The target is a protein adenylyltransferase from Methanomicrobiales.

Target sequence: MSPHAHKECNALSLASFLQILSTALPDLQKRFKVREIGIVGSYARGEETAESDIDILVDFSEPIGWEVVDLKEHLEDLLSHKVDLILKGGITNRPRLFQAMTRDVVYVEA

Starting nanobody (VHH), numbered sequentially along its chain: QVQLVESGGGLVQAGGSLRLSCAASGSVSNILVMGWYRQAPGKQRELVAAIFNYAELRYADSVKGRFTLSRDNAKNTVYLQMNSLKPEDTAVYYCNVIADMEYWGQGTQVTVSS

Structure prediction before any mutation:
């Protein structure tokens, strides 16, 4: 298989990421305590570069343990991209950041 | 804003030791996880060691028994003591903090020669 085909596998669009996450959502909810998950940042605004990490806003249904690390690693495997998590519960007391993130977020639908 | 300052990398012969440190500066609250990832050329970055909630430790299988993660709560600093180093440990090591968001250091090169 050519090197060109490998590069194309790593260049997913927002719609493709959302579809992958939507398909995985029941598993994410069951295994990782995810209540709500969405894409924010450069990918949500259509401003990404080839080197952009995918910023993912997540809210959890229960107090979390190692699920935060396990979820991040699972998402990186699932999306074949580097992922940075933003914890919705952690930013609720930062009004400007919270408003900016929730304004631009594209939530995943079941 | 949070900044992570890494130090302690360098060149060492196989069997040698290095100690990495990472200090978090700025206003950091509600830290859930602090630790280290590494990335060798052409490979995905991988978890090396992490501490959850200032108490519970996790290590990659490849470093268990050789690497020890410790922390100084008063300084928001983690240390990675790396003993019995192998050429396979050669990588850029990145400090990582998960709090409200993820924060990453700039990376410090560790090179283990035979």
């Amino acid at each position: 298989m050519s090197p060109h085909a490998h590069k194309e596998c790593n260049a997913l669009s927002l719609a493709s990421f959302l579809q992958i996450l939507s398909t995985a959502l029941p598993d994410l909810q069951k295994r990782f305590k995810v209540r709500e998950i969405g894409i924010v940042g450069s990918y949500a605004r259509g401003e990404e570069t080839a080197e952009s990490d995918i910023d993912i806003l997540v809210d959890f249904s229960e107090p979390i343990g190692w699920e935060v690390v396990d979820l991040k690693e699972h998402l990186e495997d699932l999306l074949s991209h580097k992922v940075d998590l933003i914890l919705k519960g952690g930013i609720t007391n930062r009004p400007r950041l919270f408003q900016a993130m929730t304004r631009d977020v594209v939530y995943v639908e079941a | 804003q949070v900044q992570l300052v890494e130090s302690g990398g360098g060149l060492v012969q196989a069997g040698g030791s290095l100690r990495l440190s990472c200090a978090a500066s700025g206003s950091v609250s509600n830290i859930l996880v602090m630790g280290w990832y590494r990335q060798a050329p052409g490979k995905q970055r991988e978890l090396v060691a992490a501490i959850f909630n200032y108490a519970e430790l996790r290590y990659a299988d490849s470093v268990k028994g050789r690497f020890t993660l410790s922390r100084d709560n008063a300084k928001n600093t983690v240390y990675l003591q790396m003993n019995s180093l192998k050429p396979e440990d050669t990588a850029v090591y990145y400090c990582n903090v998960i709090a409200d968001m993820e924060y990453w250091g700039q990376g410090t090169q560790v090179t283990v020669s035979s």

All structures and binding effects here are computed estimates, and none has been tested by experiment.

Q: The binder's F52, in CDR2, rests against target G65 and W66. Is F52N predicted to be an upgrade or a downgrade for binding?

A: An upgrade, and it becomes the baseline. N52 keeps the W66 contact, while binder Y54 takes over at G65 and binder L32 meets target L87. Framework hydrogen bonds to target K72 and D84 disappear. The smaller side chain may let the neighboring loops settle against the target.

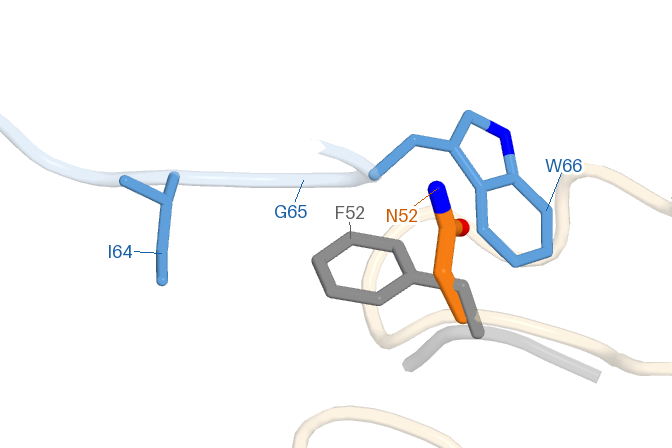
F52N beside target I64, G65 and W66, with the old side chain gray, the new one orange and target residues blue. These views use one predicted model apiece and draw its polar contacts as dashes; a bond that most other predictions lack is treated as absent in the text.

Q: Binder R58, also in CDR2, packs against target W66 and forms a salt bridge with target D70. Would you expect R58K to help engagement?

A: No, it should hinder engagement. Lysine still touches W66 but loses the salt bridge. Charge alone seems insufficient, perhaps because arginine reaches farther and offers more hydrogen-bond donors.

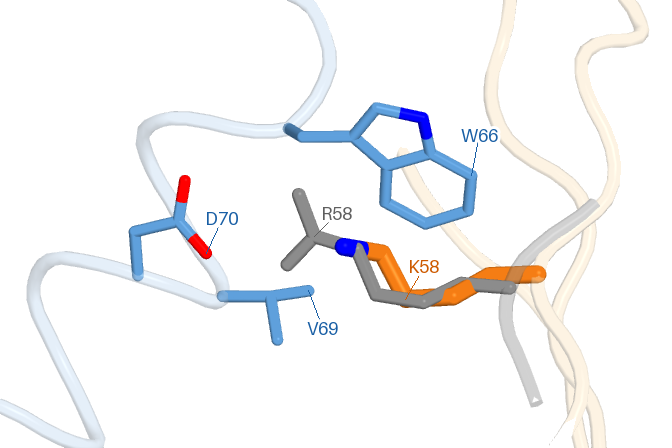
R58K with target W66, V69 and D70.

Q: In CDR3, binder A99 only grazes target L87. Is the A99E variant predicted to bind worse?

A: No, about equally, so alanine stays. Glutamate is just as peripheral and finds no partner for its charge. Binder L32 leaves target L87 and binder E102 loses a hydrogen bond to target L85, at no evident cost.

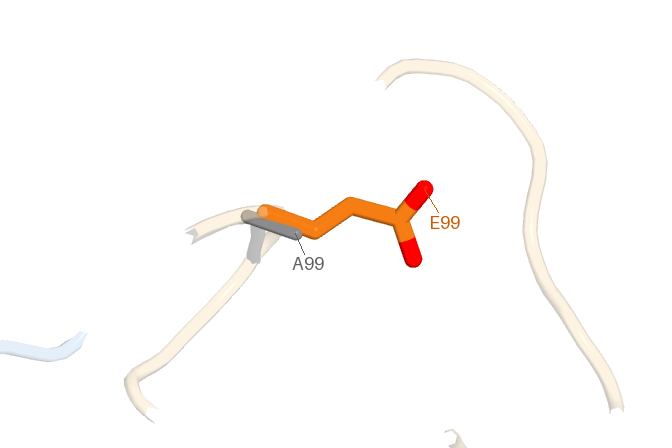
A99E, with no target residue near enough to draw.

Q: The baseline's N52 lies against target W66. Is N52W worth synthesizing if the goal is tighter binding?

A: No, it is predicted to bind far worse. The variant has no reliable modeled placement on the target, so its contacts cannot be read. The bulky indole plausibly does not fit here.

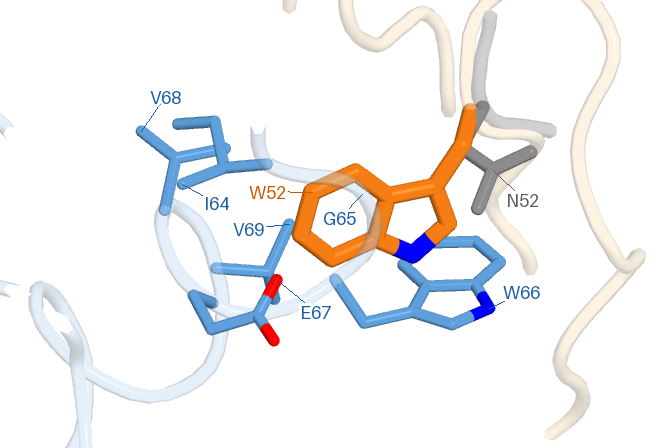
N52W overlaid on the earlier design's pose, with target I64, G65, W66, E67, V68 and V69.

Q: Hypothetically, would N52Y, at that same contact with target W66, make binding worse or better?

A: Far worse, by prediction, and again the binding arrangement is uncertain. Tyrosine is only a hydroxyl larger than the original phenylalanine, which suggests that an aromatic ring already uses all the available room.

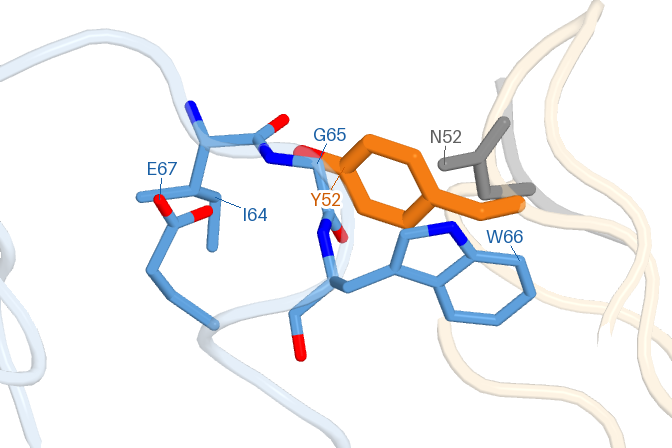
N52Y overlaid on the earlier design's pose, with target I64, G65, W66 and E67.

Q: Binder A99 makes only glancing contact with target L87. Can A99K be regarded as beneficial for engagement?

A: Yes, it is predicted to be beneficial, and it joins the baseline. Lysine hardly reaches L87 either. Binder L32 loses its contact with L87, and binder E102 loses its hydrogen bonds to the backbone of target L85. The contacts do not explain the gain.

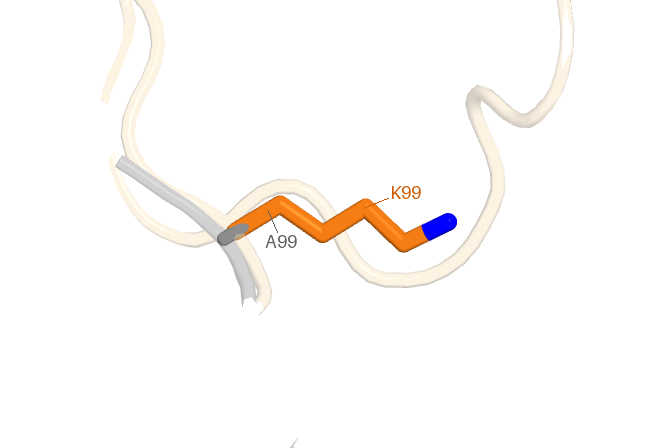
A99K, with no target residue close enough to show.

Q: Binder D100, in CDR3, makes a backbone hydrogen bond with target L87, packs against target G90 and I91, and forms a salt bridge with target R94. Is D100N a predicted upgrade or downgrade?

A: A downgrade. The backbone bond and G90 contact survive, but the I91 contact and salt bridge go. Asparagine has nearly the same shape as aspartate, so the likely cause is lost charge with nothing to replace it.

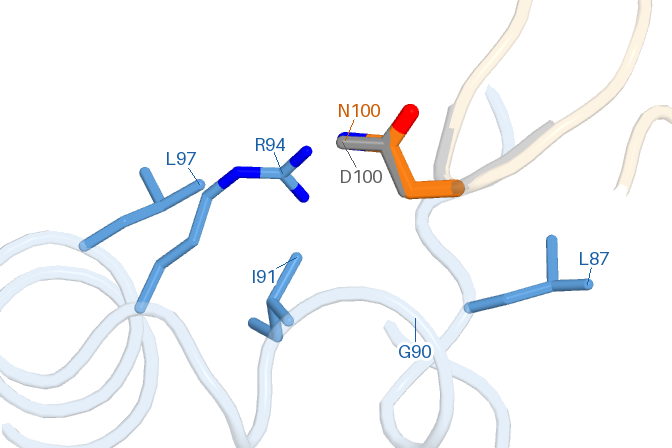
D100N among target L87, G90, I91, R94 and L97.

Q: Binder R58 touches both W66 and D70 of the target. Would you expect R58L to help engagement?

A: No, it should hinder it severely. Leucine keeps contact with W66 but offers nothing to the acidic D70. Hydrophobic packing apparently cannot replace the charge pair.

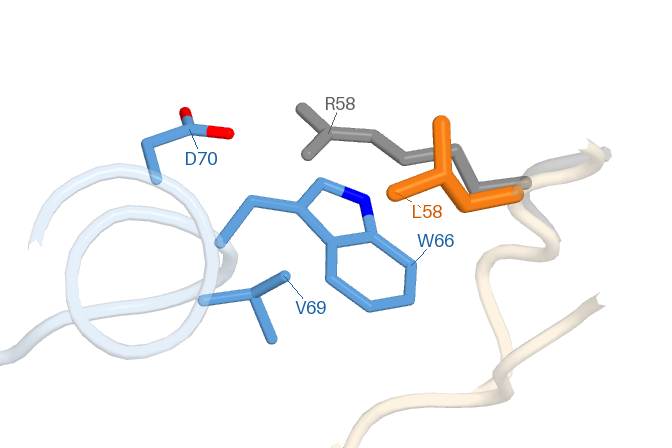
R58L near target W66, V69 and D70.

Q: Binder D100 sits against target L87, G90 and I91 and pairs with target R94. Is D100T going to bind worse in the prediction?

A: Yes, worse. Threonine keeps the L87 backbone bond and the packing on G90 and I91, and adds a hydrogen bond to the G90 backbone. That seems too little to repay the lost salt bridge.

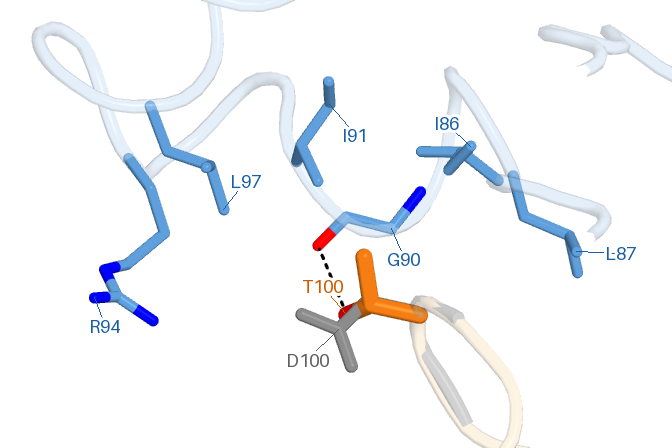
D100T with target I86, L87, G90, I91, R94 and L97.

Q: R58S puts a small polar residue where the binder's arginine meets target W66 and D70. Is it worth synthesizing for tighter binding?

A: No, its predicted binding is far worse. Serine touches W66 but makes no bond to D70. Both neutral replacements cost more than lysine, suggesting that length and positive charge help even without a direct salt bridge.

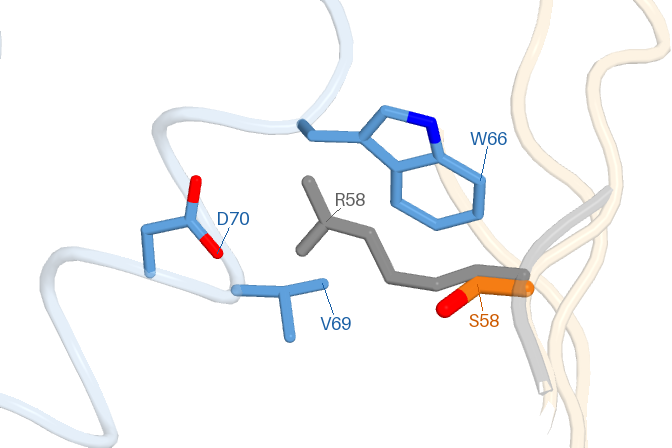
R58S alongside target W66, V69 and D70.

Q: Binder N52 packs against target W66. Hypothetically, would N52K make binding worse or better?

A: Far worse, in the prediction. Lysine contacts target G65 and W66, and binder Y54 loses its hold on G65. New contacts appear elsewhere, from binder Y37, Q39 and E102 to target K72, K82 and L85 respectively, but do not rescue the design. The long, charged chain may crowd a spot that has no salt bridge to offer it.

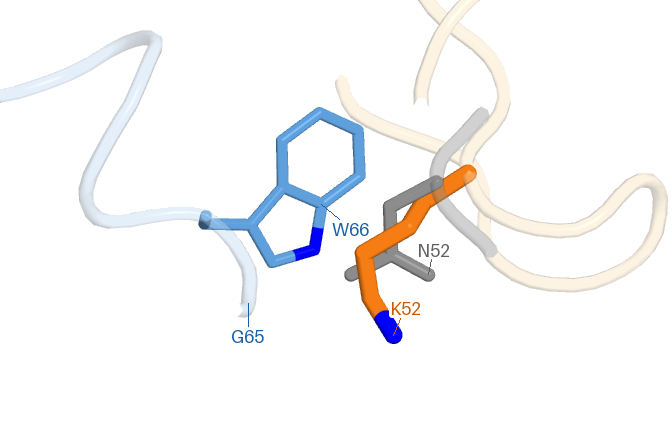
N52K next to target G65 and W66.

Q: Binder I51, in CDR2, only brushes target W66. Can I51T be regarded as beneficial for engagement?

A: No, it is predicted to be inconsequential and is not kept. Threonine is equally marginal to W66, so this side chain probably contributes little to the interface.

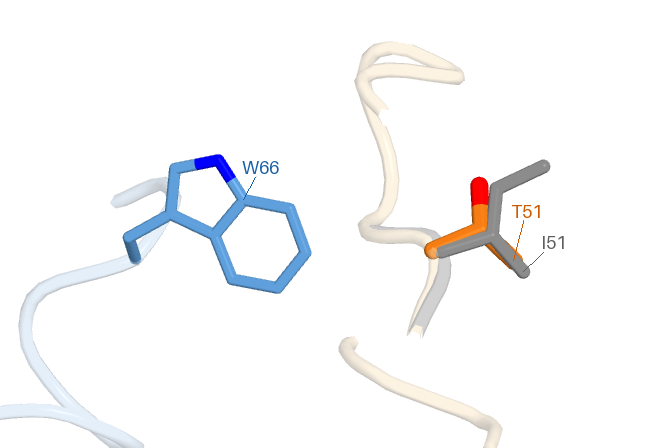
I51T and target W66.

Q: Binder D100 bonds to the backbone of target L87, packs on G90 and I91, and pairs with R94. Is D100W a predicted upgrade or downgrade?

A: Neither; a sideways move, so aspartate stays. Tryptophan gives up the salt bridge but keeps the backbone bond and packs against target I86, G90, I91 and L97, while binder M101 loses its contact with I86. Broad hydrophobic contact seems to compensate for the charge in a way the smaller asparagine and threonine cannot.

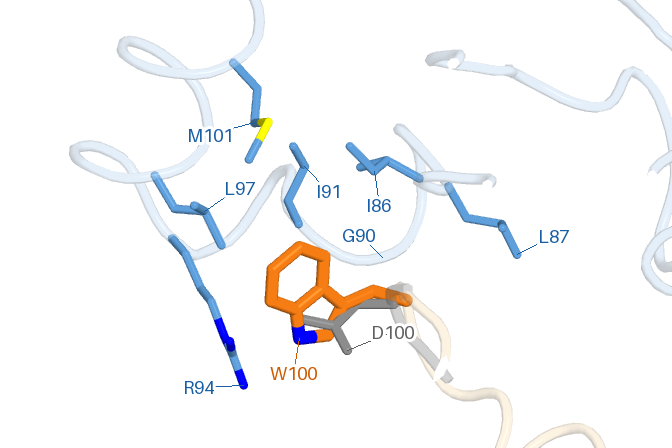
D100W among the target's I86, L87, G90, I91, R94, L97 and M101.

Q: Binder E102, in CDR3, packs against target K72 and forms a salt bridge with it, but also lies near the like-charged target D84. Would you expect E102V to help engagement?

A: No, predicted engagement seems unaffected, and the baseline stands. Valine packs against target K72 and L85. Losing the attraction may be balanced by removing the repulsion and adding nonpolar contact.

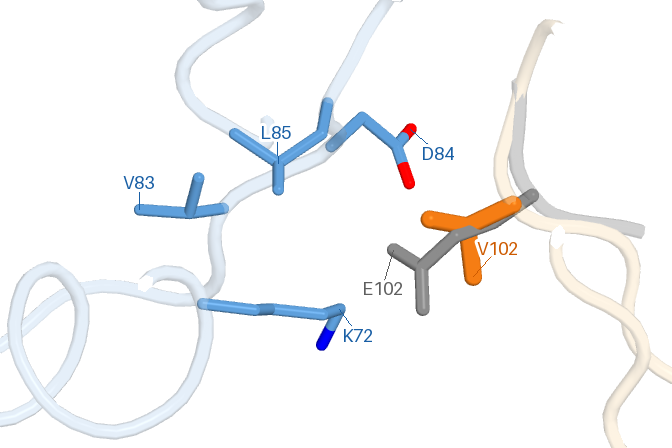
E102V with target K72, V83, D84 and L85.

Q: Binder I98, in CDR3, packs against target V68. Is I98W predicted to bind worse?

A: No, far better, and it becomes the baseline. Tryptophan spans target V68 and K72 on a helix and L85 and L87 on a strand, probably filling a largely hydrophobic space that isoleucine leaves open. Binder L32 now packs against target I64, and binder N53 bonds to that residue's backbone. Two like-charge approaches also vanish: binder R45 to target K82, and binder E102 to target D84.

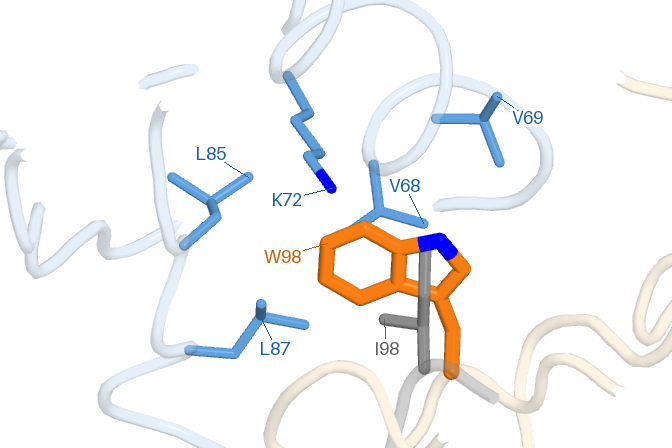
I98W with target V68, V69, K72, L85 and L87.

Q: Binder K99 scarcely reaches target L87. Is K99S worth synthesizing for tighter binding?

A: Probably not; predicted binding looks unchanged, so lysine stays. Serine is just as peripheral. With W98 present, at least, a positive charge here appears unnecessary.

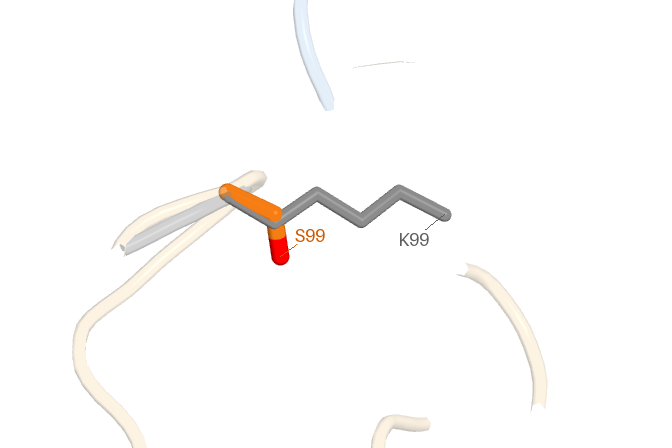
K99S, with no target residue within drawing range.

Q: Binder N52 rests on target W66. Hypothetically, would N52Q make binding worse or better?

A: Worse, by prediction. Glutamine touches target G65 and W66 and adds a hydrogen bond to W66. However, binder N53 loses its bond to target I64, binder Y54 leaves G65, and binder E102 again approaches target D84. Even one extra methylene seems to unsettle the neighboring contacts.

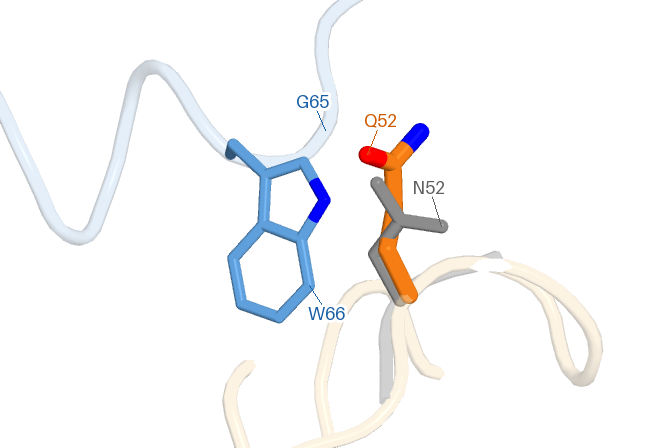
N52Q beside target G65 and W66.

The best design carries F52N, I98W and A99K. It has a confidently modeled interface and is predicted to bind far better than the starting nanobody.

Final sequence: QVQLVESGGGLVQAGGSLRLSCAASGSVSNILVMGWYRQAPGKQRELVAAINNYAELRYADSVKGRFTLSRDNAKNTVYLQMNSLKPEDTAVYYCNVWKDMEYWGQGTQVTVSS

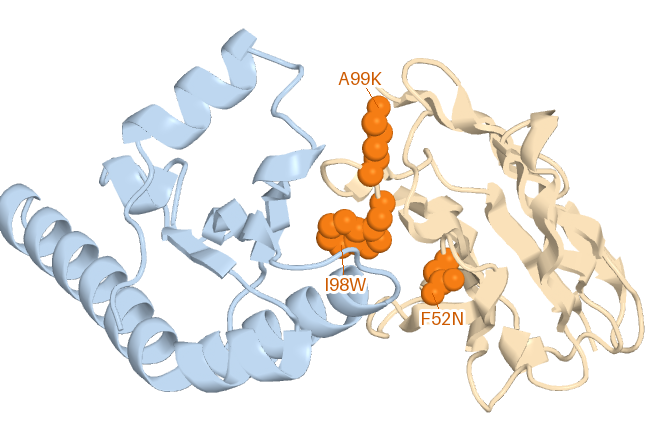
The final complex, with the target pale blue, the binder pale orange and the side chains that differ from the start as orange spheres.

The predictions favor a binder that grips two neighboring parts of this target. Around target W66, CDR2 does best with a compact asparagine at 52, which seems to leave binder N53 and Y54 free to meet target I64 and G65. It also wants arginine at 58 to pack on W66 and pair with target D70. Aromatic or longer side chains at 52 are disfavored, as are replacements for R58, especially neutral ones.

In CDR3, the predictions favor tryptophan at 98, against target V68, K72, L85 and L87. Position 100 bonds to the L87 backbone and needs either aspartate to pair with target R94 or a large hydrophobic ring to cover the nearby surface; small neutral residues are best avoided. Binder positions 51, 99 and 102 look more permissive, although lysine at 99 brings a gain over alanine that the contacts leave unexplained.